A binder for the cysteine metabolism repressor of Bacillota had to cover a mostly helical surface of mixed character, where arginines, a lysine and acidic side chains lay beside small nonpolar residues and tyrosine rings. Burying such a surface strips water from its polar groups, a cost that is repaid only if they find suitable partners.

The target sequence was: MKLSTRGRYGLMAMYHLAENYGEGPLSVNYIAEAEDLSVAYLEQLFSRLKTRKLVKSIRGAQGGYVLARPPEEIAIGDVISALEGEMSFSCCSAEDEISCERGEACSAKSILDRIQAQVDSVLDSMTLADMRQ

The starting binder, a 92-residue miniprotein, was: GKYLSGMDVKKFKNFKTFDELYKFVIKANGLNEDDDYEPEDIAFMAFYYILYAKYGYSYVDDEQEELYKKQEGKSKDELLKLVIDFYKEKFA

Structure prediction before any mutation:
């Protein structure tokens, strides 16, 4: 399992908003220059984050994006979910259409479920505020 | 950094396959070819550039959300058609 390009750059963009929290919006151009990223690519990332209510857009010449909530209230798991969708270690936990034929008889299911639970626990316990250290 | 460059949106009407669109968007934006970009993200960038070419600085947040929703669950062929149709709608 690894983060896609979308997940990596989305976390980088959210890091910038968290660093600047309380100091007004950050423009997409500022973040694009800071991270050497395409403006168009960042805009599509922000569109996904905005749909999941993790950021808000601010209009105007001094506009840009802000976090929708304080950094300590935004779990890393929320950001990853918005960008990657559900991350799963087993086909049994995936979308319904891709159901595993083994079902409950799968001998690996128990350990994969335990691994999944640990990963989910870590992602839910870490916040954007933890990135500032 | 990598910014909006002089992307010639007229080329969108000439693409026959999604792969051609993919390669064009990647090259025009200086994106890393070794990264694996989702088709929906590529299509979004194409829509964004068509709006930018048509309106300049008039791209608005509401249109972003609508563009994003248009792409959900689409195949590469469907996405290509949507991009081409969008170009023709804006520049017909």
């Amino acid at each position: 399992m690894k983060l896609s390009t979308r997940g990596r750059y989305g976390l980088m963009a959210m890091y910038h908003l968290a660093e600047n929290y309380g100091e007004g919006p950050l423009s997409v151009n500022y973040i694009a220059e800071a991270e050497d990223l395409s403006v168009a690519y960042l805009e599509q990332l922000f569109s996904r984050l905005k749909t999941r209510k993790l950021v808000k857009s601010i209009r105007g010449a001094q506009g840009g994006y802000v976090l929708a909530r304080p950094p300590e209230e935004i779990a890393i798991g929320d950001v990853i979910s918005a960008l990657e969708g559900e991350m799963s270690f087993s086909c049994c936990s995936a979308e319904d259409e891709i159901s595993c034929e083994r079902g409950e008889a799968c001998s690996a299911k128990s350990i994969l479920d335990r691994i999944q639970a640990q990963v989910d626990s870590v992602l839910d316990s870490m916040t954007l505020a933890d990135m500032r250290q | 950094g990598k910014y909006l460059s002089g992307m010639d949106v007229k080329k969108f009407k000439n693409f026959k396959t999604f792969d051609e669109l993919y390669k064009f968007v990647i090259k025009a934006n200086g994106l890393n070819e070794d990264d694996d970009y989702e088709p929906e993200d590529i299509a979004f960038m194409a829509f964004y550039y068509i709006l930018y070419a048509k309106y300049g600085y008039s791209y608005v947040d509401d249109e972003q959300e609508e563009l994003y929703k248009k792409q959900e669950g689409k195949s590469k062929d469907e996405l290509l058609k949507l991009v081409i149709d969008f170009y023709k709608e804006k520049f017909a």

All the structures described here, and every gain, loss or tie in binding, were computed rather than measured.

At the start, the binder's fourth helix laid Phe44, Met45 and Tyr48 across the target's Ala40, Tyr41, Glu43 and Gln44, while its Asp41 paired with the target's Arg6 and Arg48. The preceding loop reached the target's Thr5, Arg6 and Arg8, and the first and fifth helices flanked this center. Each variant was built on the running best and compared with it.

With Lys2Ile, Glu40Val and Asp41Ser, the binder was expected to bind less tightly. Its Asp41 had formed salt bridges with the target's Arg6 and Arg48, whereas Lys2 and Glu40 had only grazed the target. The variant could not be placed reliably, so its contacts were unknown. Removing carboxylates beside the arginines was a plausible cause, though the three mutations could not be separated.

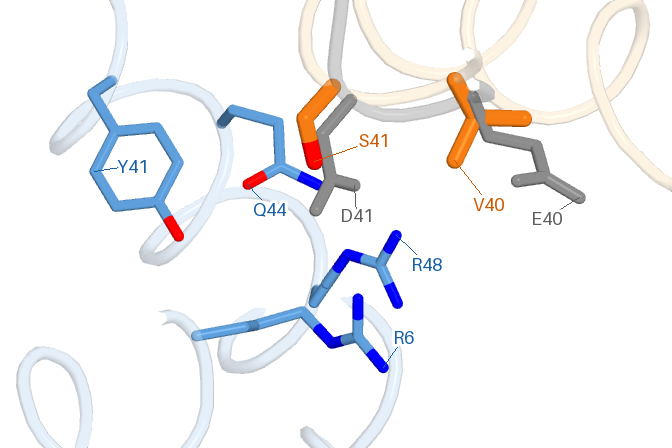
Asp41Ser and Glu40Val near the target's Arg6, Tyr41, Gln44 and Arg48, with old side chains in gray, new ones in orange and target residues in blue. Here and below, any dashes link polar atoms that lie close in one sampled model; the text counts only contacts that most of the models share.

The binder bearing Asn29Glu and Leu31Glu underperformed the running best in the prediction. Its Asn29 had hydrogen-bonded to the target's Ser38, which Leu31 had brushed. No trustworthy arrangement of the complex emerged. Two new charges may have been costly to bury against this uncharged patch.

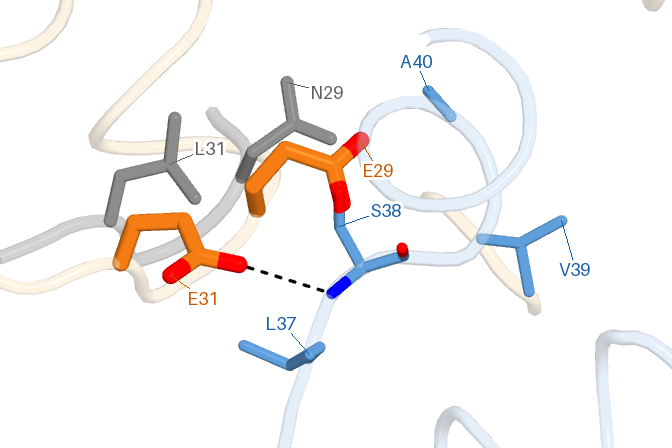
Asn29Glu and Leu31Glu beside the target's Leu37, Ser38, Val39 and Ala40.

The Gly6Asn variant probably bound about as strongly as the running best and was not kept. Neither residue at this first-helix position engaged the target consistently, and the loss of a contact between the binder's Tyr68 and the target's Thr51 made no evident difference.

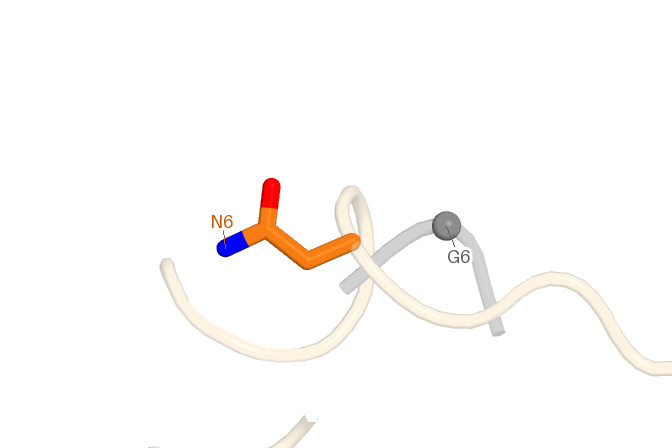
Gly6Asn, with no target residue near enough to be shown.

Following Asn29Leu, Asp36Glu and Gln64Lys, the binder was predicted to bind more strongly, and all three were carried forward. In the fifth helix, where glutamine had scarcely reached the target, Lys64 formed a salt bridge with the target's Glu43 and a hydrogen bond to its Tyr65. The binder's Glu36 hydrogen-bonded to the target's Thr5 through a backbone link, while Leu29 gave up the hydrogen bond to the target's Ser38. A long cationic side chain meeting a carboxylate offered an attractive explanation, but the credit belonged to the set.

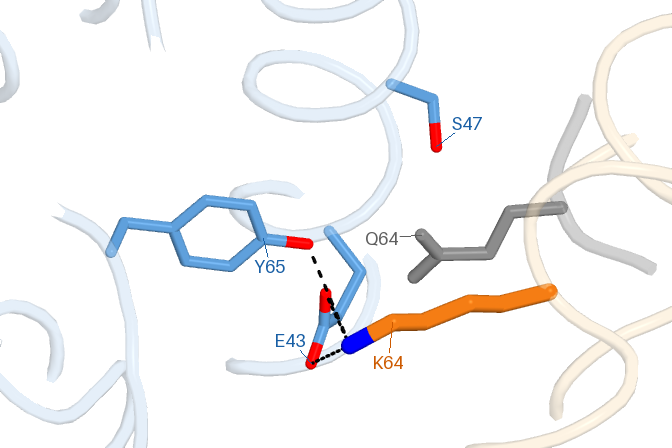
Gln64Lys with the target's Glu43, Ser47 and Tyr65.

When Tyr57Glu and Gln71Met were tried, modelled binding held roughly steady, and neither was retained. The binder's Tyr57, in a loop, had only skimmed the target's Glu43, and neither new residue made a lasting contact. Elsewhere, the binder's Tyr68 gained a hydrogen bond to the target's Thr51 and its Lys64 lost the one to the target's Tyr65, changes that may have offset each other.

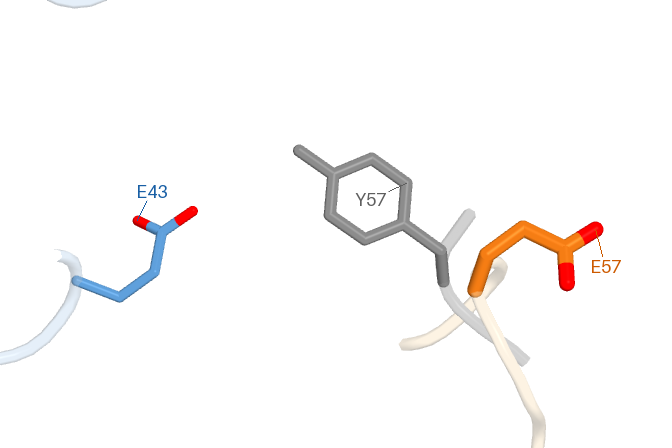
Tyr57Glu near the target's Glu43.

Versus the running best, the variant with Glu38Pro and Asp41Gly was probably a much weaker binder, and its position on the target was uncertain. The binder's Glu38 had rested against the target's Arg6, and Asp41 had bridged Arg6 and Arg48 while hydrogen-bonding to Gln44. Besides removing both charges, the mutations could have disturbed the backbone, since proline restricts a loop and glycine tends to loosen a helix.

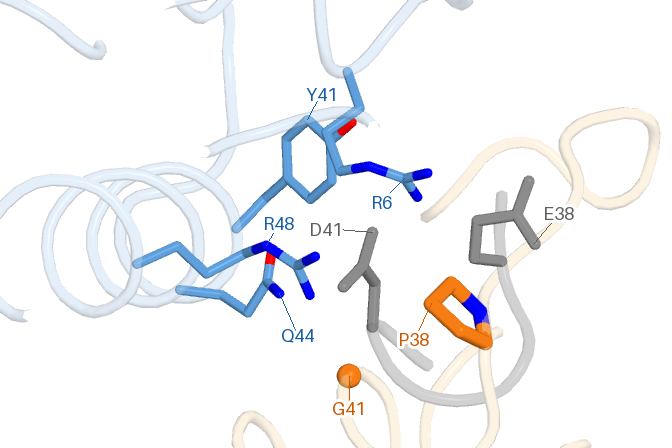
Asp41Gly and Glu38Pro with the target's Arg6, Tyr41, Gln44 and Arg48.

With Asn32Asp and Glu38Pro, the binder was expected to bind less tightly, again without a dependable model of the complex. Its Asn32 had made only glancing contact with the target's Tyr9, so suspicion fell on the loss of Glu38 beside the target's Arg6. The milder decline than in the previous variant hinted that removing Asp41 had added to the damage there.

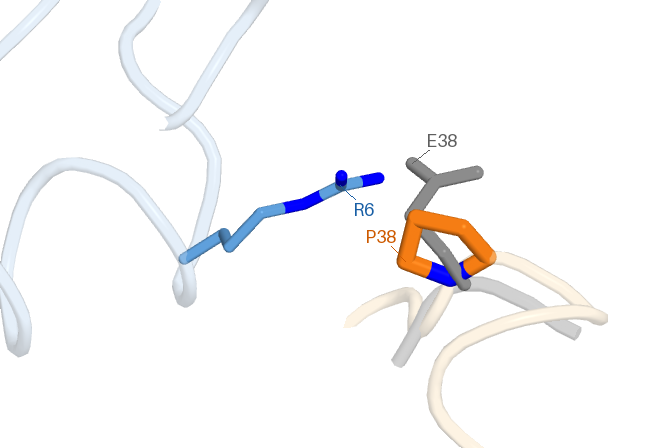
Glu38Pro next to the target's Arg6.

The binder bearing Glu38Met alone underperformed the running best in the calculation and could not be positioned with confidence. Methionine is long and flexible, so it might have been able to lie along the target's Arg6 as glutamate had. Its failure to substitute suggested that the negative charge mattered in this basic neighborhood, even though Glu38 had shown no direct salt bridge.

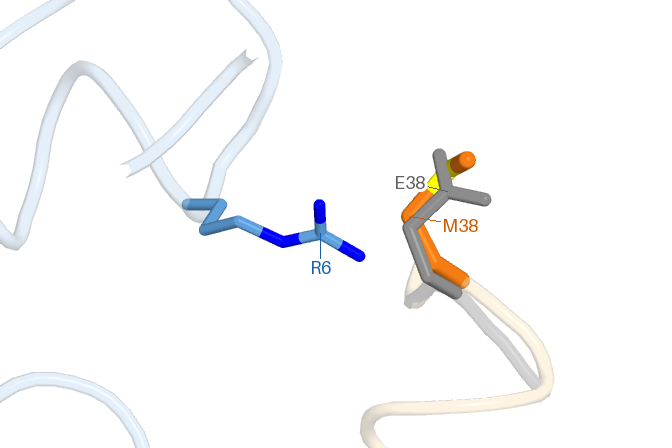
Glu38Met next to the target's Arg6.

The Tyr57Met variant probably bound about as strongly as the running best and was set aside. A marginal contact with the target's Glu43 gave way to an equally marginal one with its Val39, against which the binder's Tyr3 also settled. This loop position seemed too peripheral for the exchange to count.

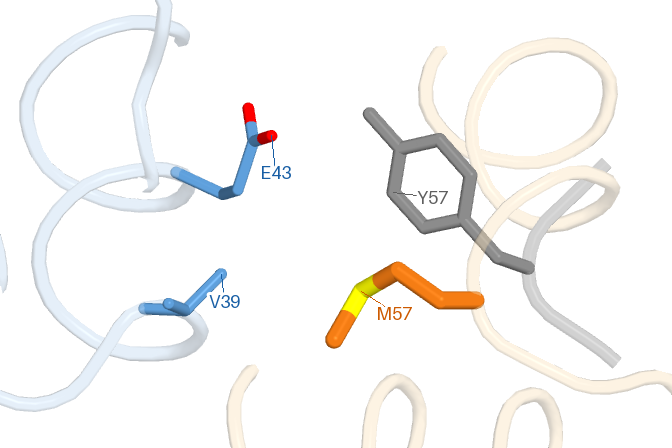
Tyr57Met near the target's Val39 and Glu43.

Following Tyr55Gln, predicted binding was stronger, and the variant became the running best. Neither side chain at this fourth-helix position held a contact with the target. Elsewhere, the binder's Tyr68 came to lie against the target's Gln44, and its Asp41 lost the salt bridge to the target's Arg48. These shifts did not readily explain the gain, but they suggested that this particular bridge was dispensable.

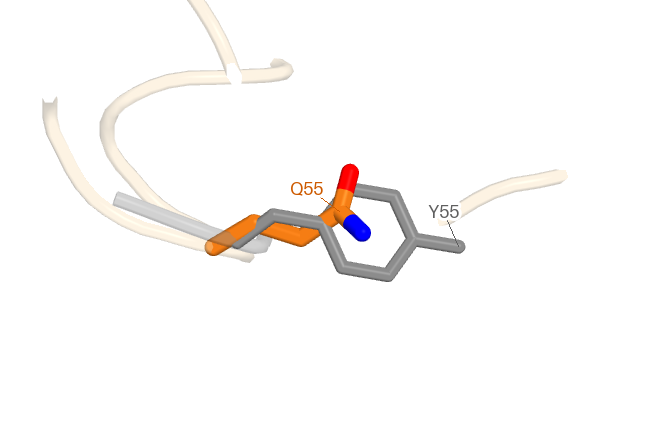
Tyr55Gln, with no target residue within range of the view.

When Tyr59Leu was tried, modelled binding rose, and the mutation was kept. This loop residue also stayed clear of the target before and after. A salt bridge appeared between the binder's Lys2 and the target's Asp36, while another, between the binder's Asp62 and the target's Arg59, disappeared. Any benefit was presumably indirect, perhaps a change in how the binder sat.

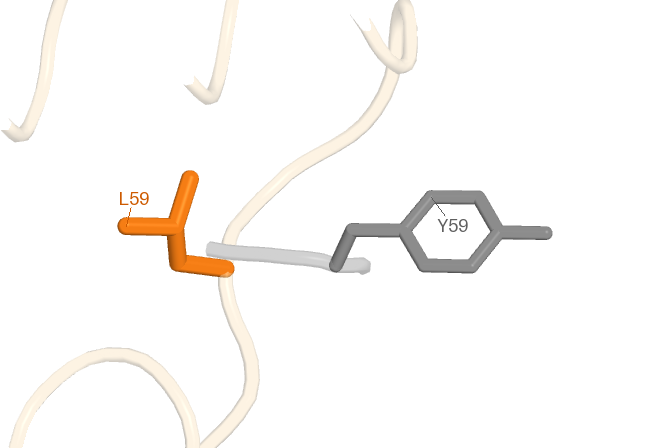
Tyr59Leu, with the old binder overlaid on the new pose and no target residue close enough to draw.

Versus the running best, the variant with Met7Val, Ile50Thr and Val60Thr was probably the weaker binder. None of these positions engaged the target in either form, so the contacts gave no explanation. Shortening one nonpolar side chain and making two others polar may have weakened the binder's own packing.

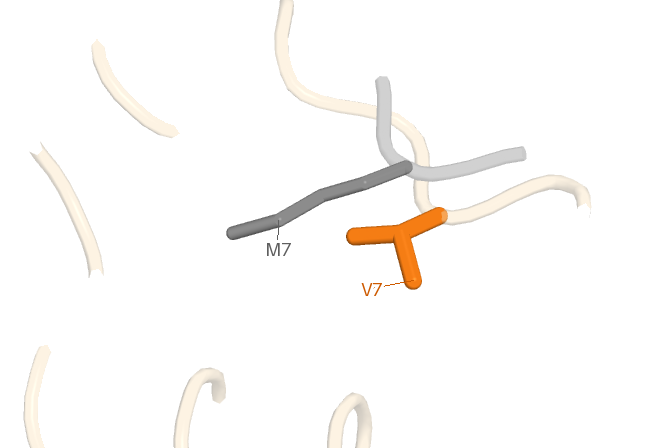
Met7Val, too far from the target for any of its residues to appear.

With Leu4Glu and Tyr49Val, the binder was expected to bind more tightly, and both were adopted. Its Leu4 had by then no consistent contact, but Glu4 hydrogen-bonded to the target's Ser38 and to the backbone of Val39 and Ala40, and lay against those two residues. They begin a target helix, where backbone NH groups lack their usual partners and welcome a carboxylate. Val49 added only a light touch on the target's Ala40, so this helix capping was the likelier source of the gain, although it was not tested alone.

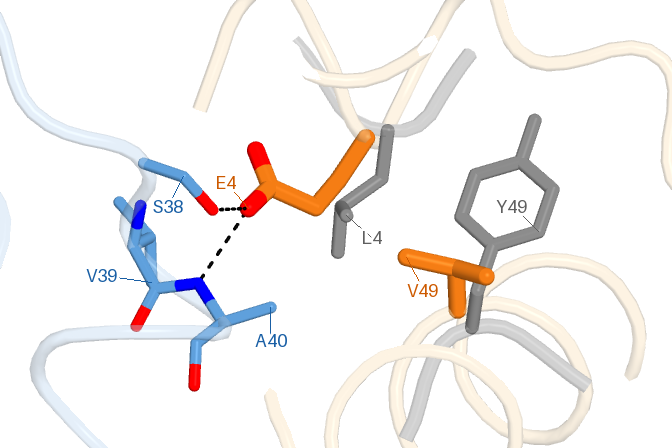
Leu4Glu and Tyr49Val with the target's Ser38, Val39 and Ala40.

The binder bearing Glu4Leu, Lys64Leu and Tyr68Phe fell far below the running best in predicted binding. Both leucines lost hold of the target, which removed the helix cap and the bonds to the target's Glu43 and Tyr65. Phe68 kept contact with the target's Arg48 but not with Gln44 or Ser47. Salt bridges from the binder's Glu40 to the target's Arg6 and from its Asp61 to the target's Lys50 also vanished, though Asp41 regained the target's Arg48. Nonpolar groups apparently could not replace this set of polar interactions.

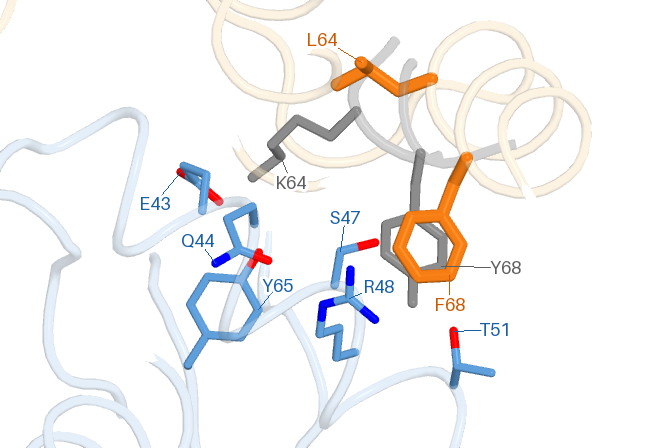
Tyr68Phe and Lys64Leu with the target's Glu43, Gln44, Ser47, Arg48, Thr51 and Tyr65.

The Phe47Leu variant probably bound about as strongly as the running best and was not pursued. Although it lay in the central fourth helix, neither residue made steady contact with the target. Some nearby interactions lapsed, including the salt bridge from the binder's Glu40 to the target's Arg6, without apparent cost.

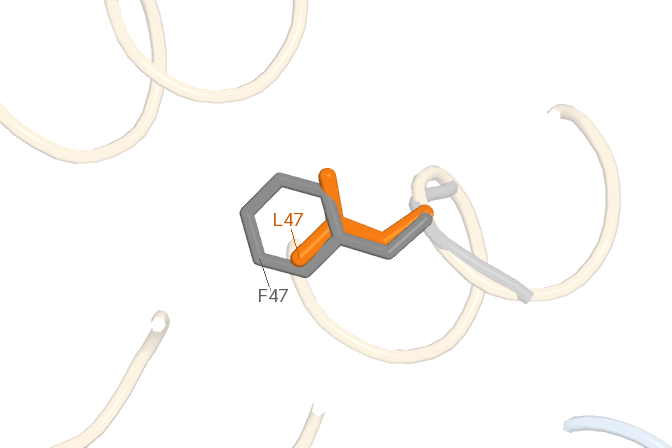
Phe47Leu, with no target residue close enough to be included.

Following Lys10Ser and Tyr57Lys, the binder was predicted to bind more strongly, and both were carried forward. Neither the second-helix position 10 nor the loop position 57 engaged the target before or after, and the contacts left the improvement unexplained.

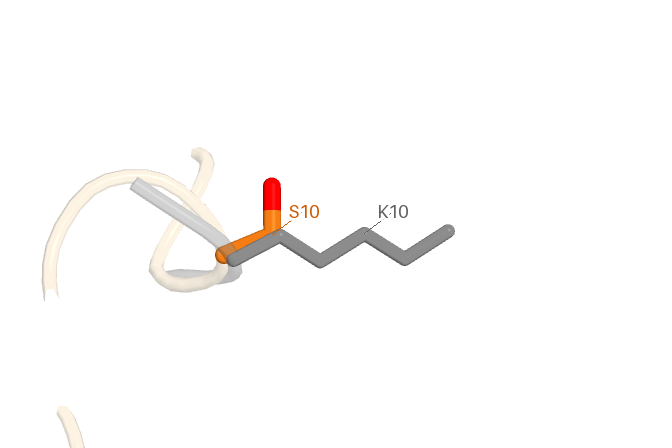
Lys10Ser, with no target residue nearby to show.

When Asp41Lys, Asp61Glu and Gln71Leu were tried, modelled binding dropped sharply and no reliable complex was obtained. The binder's Asp41 had bonded to the target's Arg6 and Gln44, so lysine there would have brought like charges together. Its Asp61 had bridged the target's Lys50 and Arg59 and hydrogen-bonded to Ser57, a geometry that the longer glutamate might not reproduce. Gln71 had hardly met the target. Charge reversal was the leading suspect, though not an isolated one.

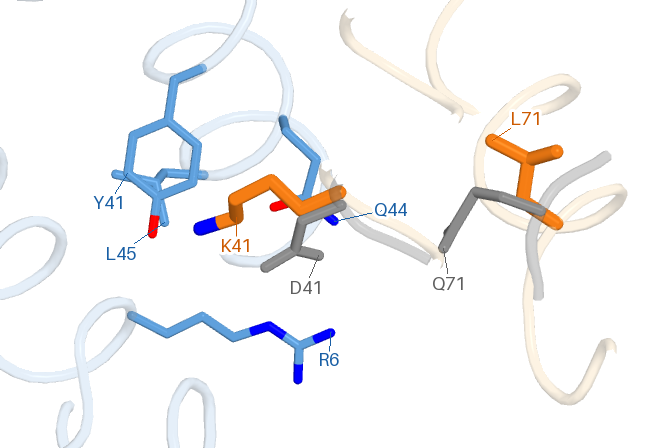
Asp41Lys and Gln71Leu, with the variant overlaid on the earlier pose, beside the target's Arg6, Tyr41, Gln44 and Leu45.

Versus the running best, the variant with Tyr37Pro and Glu38Thr was probably far weaker. The binder's Tyr37 had nestled against the target's Thr5 and Tyr41, and Glu38 against its Arg6, but the replacements only brushed the target's arginines. The neighboring Asp35 and Glu36 of the binder also lost their bonds to the target's Arg8, Tyr9 and Thr5. The loop seemed to work as a unit, and new contacts elsewhere did not compensate.

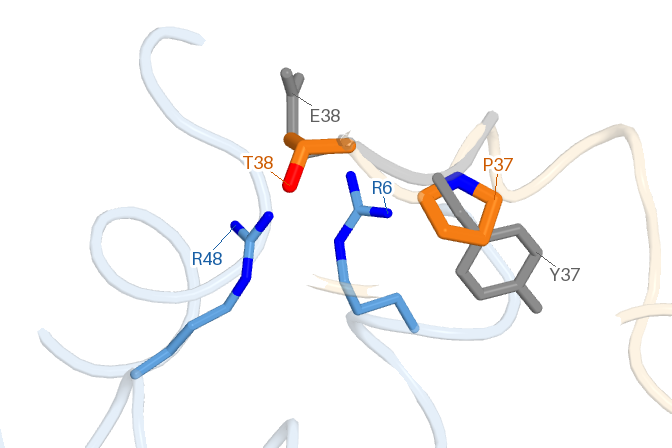
Tyr37Pro and Glu38Thr near the target's Arg6 and Arg48, with the old binder overlaid on the new pose.

With Leu31Trp and Glu40Gly, the binder was expected to bind far less tightly. The large indole pressed against the target's Ser38, Ala40 and Tyr41, more fully than leucine had, while glycine gave up the salt bridge to its Arg6. The binder shifted, and its Lys2 and Tyr3 lost their hold on the target's Asp36 and Leu37. Since the Glu40 bridge had lapsed harmlessly with Phe47Leu, crowding by tryptophan or loosening of the helix by glycine seemed the likelier cause.

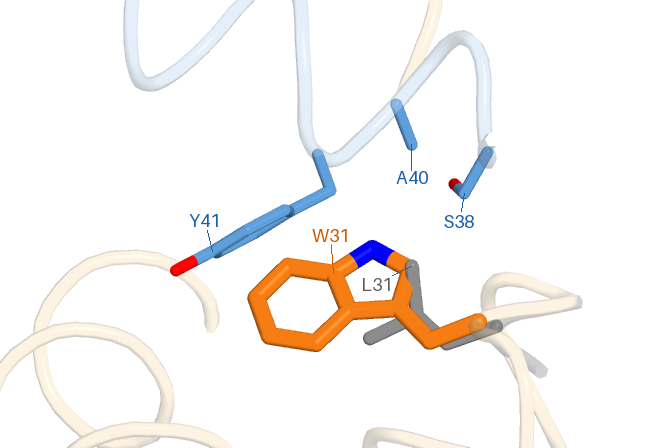
Leu31Trp against the target's Ser38, Ala40 and Tyr41, with the old binder overlaid on the new pose.

The best design overall was the one completed by Lys10Ser and Tyr57Lys, which also carried Leu4Glu, Asn29Leu, Asp36Glu, Tyr49Val, Tyr55Gln, Tyr59Leu and Gln64Lys. It was predicted to bind far better than the starting design, with a confidently modelled interface.

Its sequence was: GKYESGMDVSKFKNFKTFDELYKFVIKALGLNEDDEYEPEDIAFMAFYVILYAKQGKSLVDDEKEELYKKQEGKSKDELLKLVIDFYKEKFA

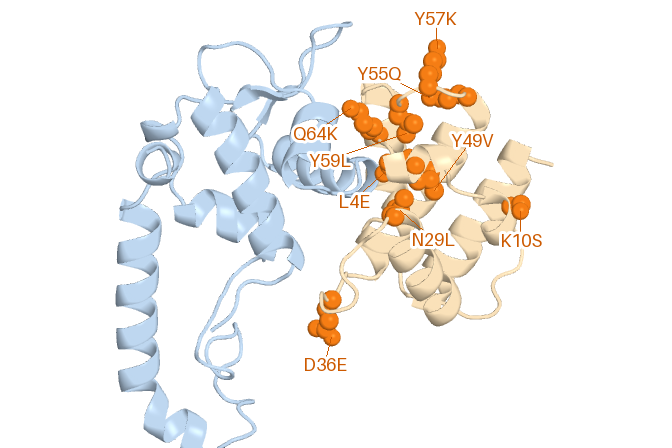
The final complex, with the target in pale blue, the binder in pale orange and the side chains that differ from the start as orange spheres.

The predictions favored a binder with an aromatic and nonpolar center, surrounded by matched polar groups. Its Phe44, Met45 and Tyr48 covered the target's surface from Val39 to Gln44, with Tyr68 alongside on the target's Ser47 and Arg48, although the central three were never varied. The target's Arg6 and Arg8 called for acidic partners, supplied by the binder's Asp35, Glu38, Glu40 and Asp41, with the ring of Tyr37 seated on the target's Thr5 and Tyr41. Of these, only Glu38 was tested singly.

Around the rim, the favored binder had a carboxylate at position 4 to cap the target's helix at Val39 and Ala40, a lysine at 64 for the target's Glu43 and Tyr65, and an aspartate at 61 for its Lys50, Ser57 and Arg59. The binder's Lys2 and Tyr3 held the target's Asp36. The predictions disfavored variants that removed or reversed the acidic charges near Arg6, put proline in the contact loop or glycine in the fourth helix, added charge or bulk at binder position 31, or traded the polar rim for nonpolar side chains. Binder positions without target contacts also moved the predictions in both directions, so they could not be treated as inert.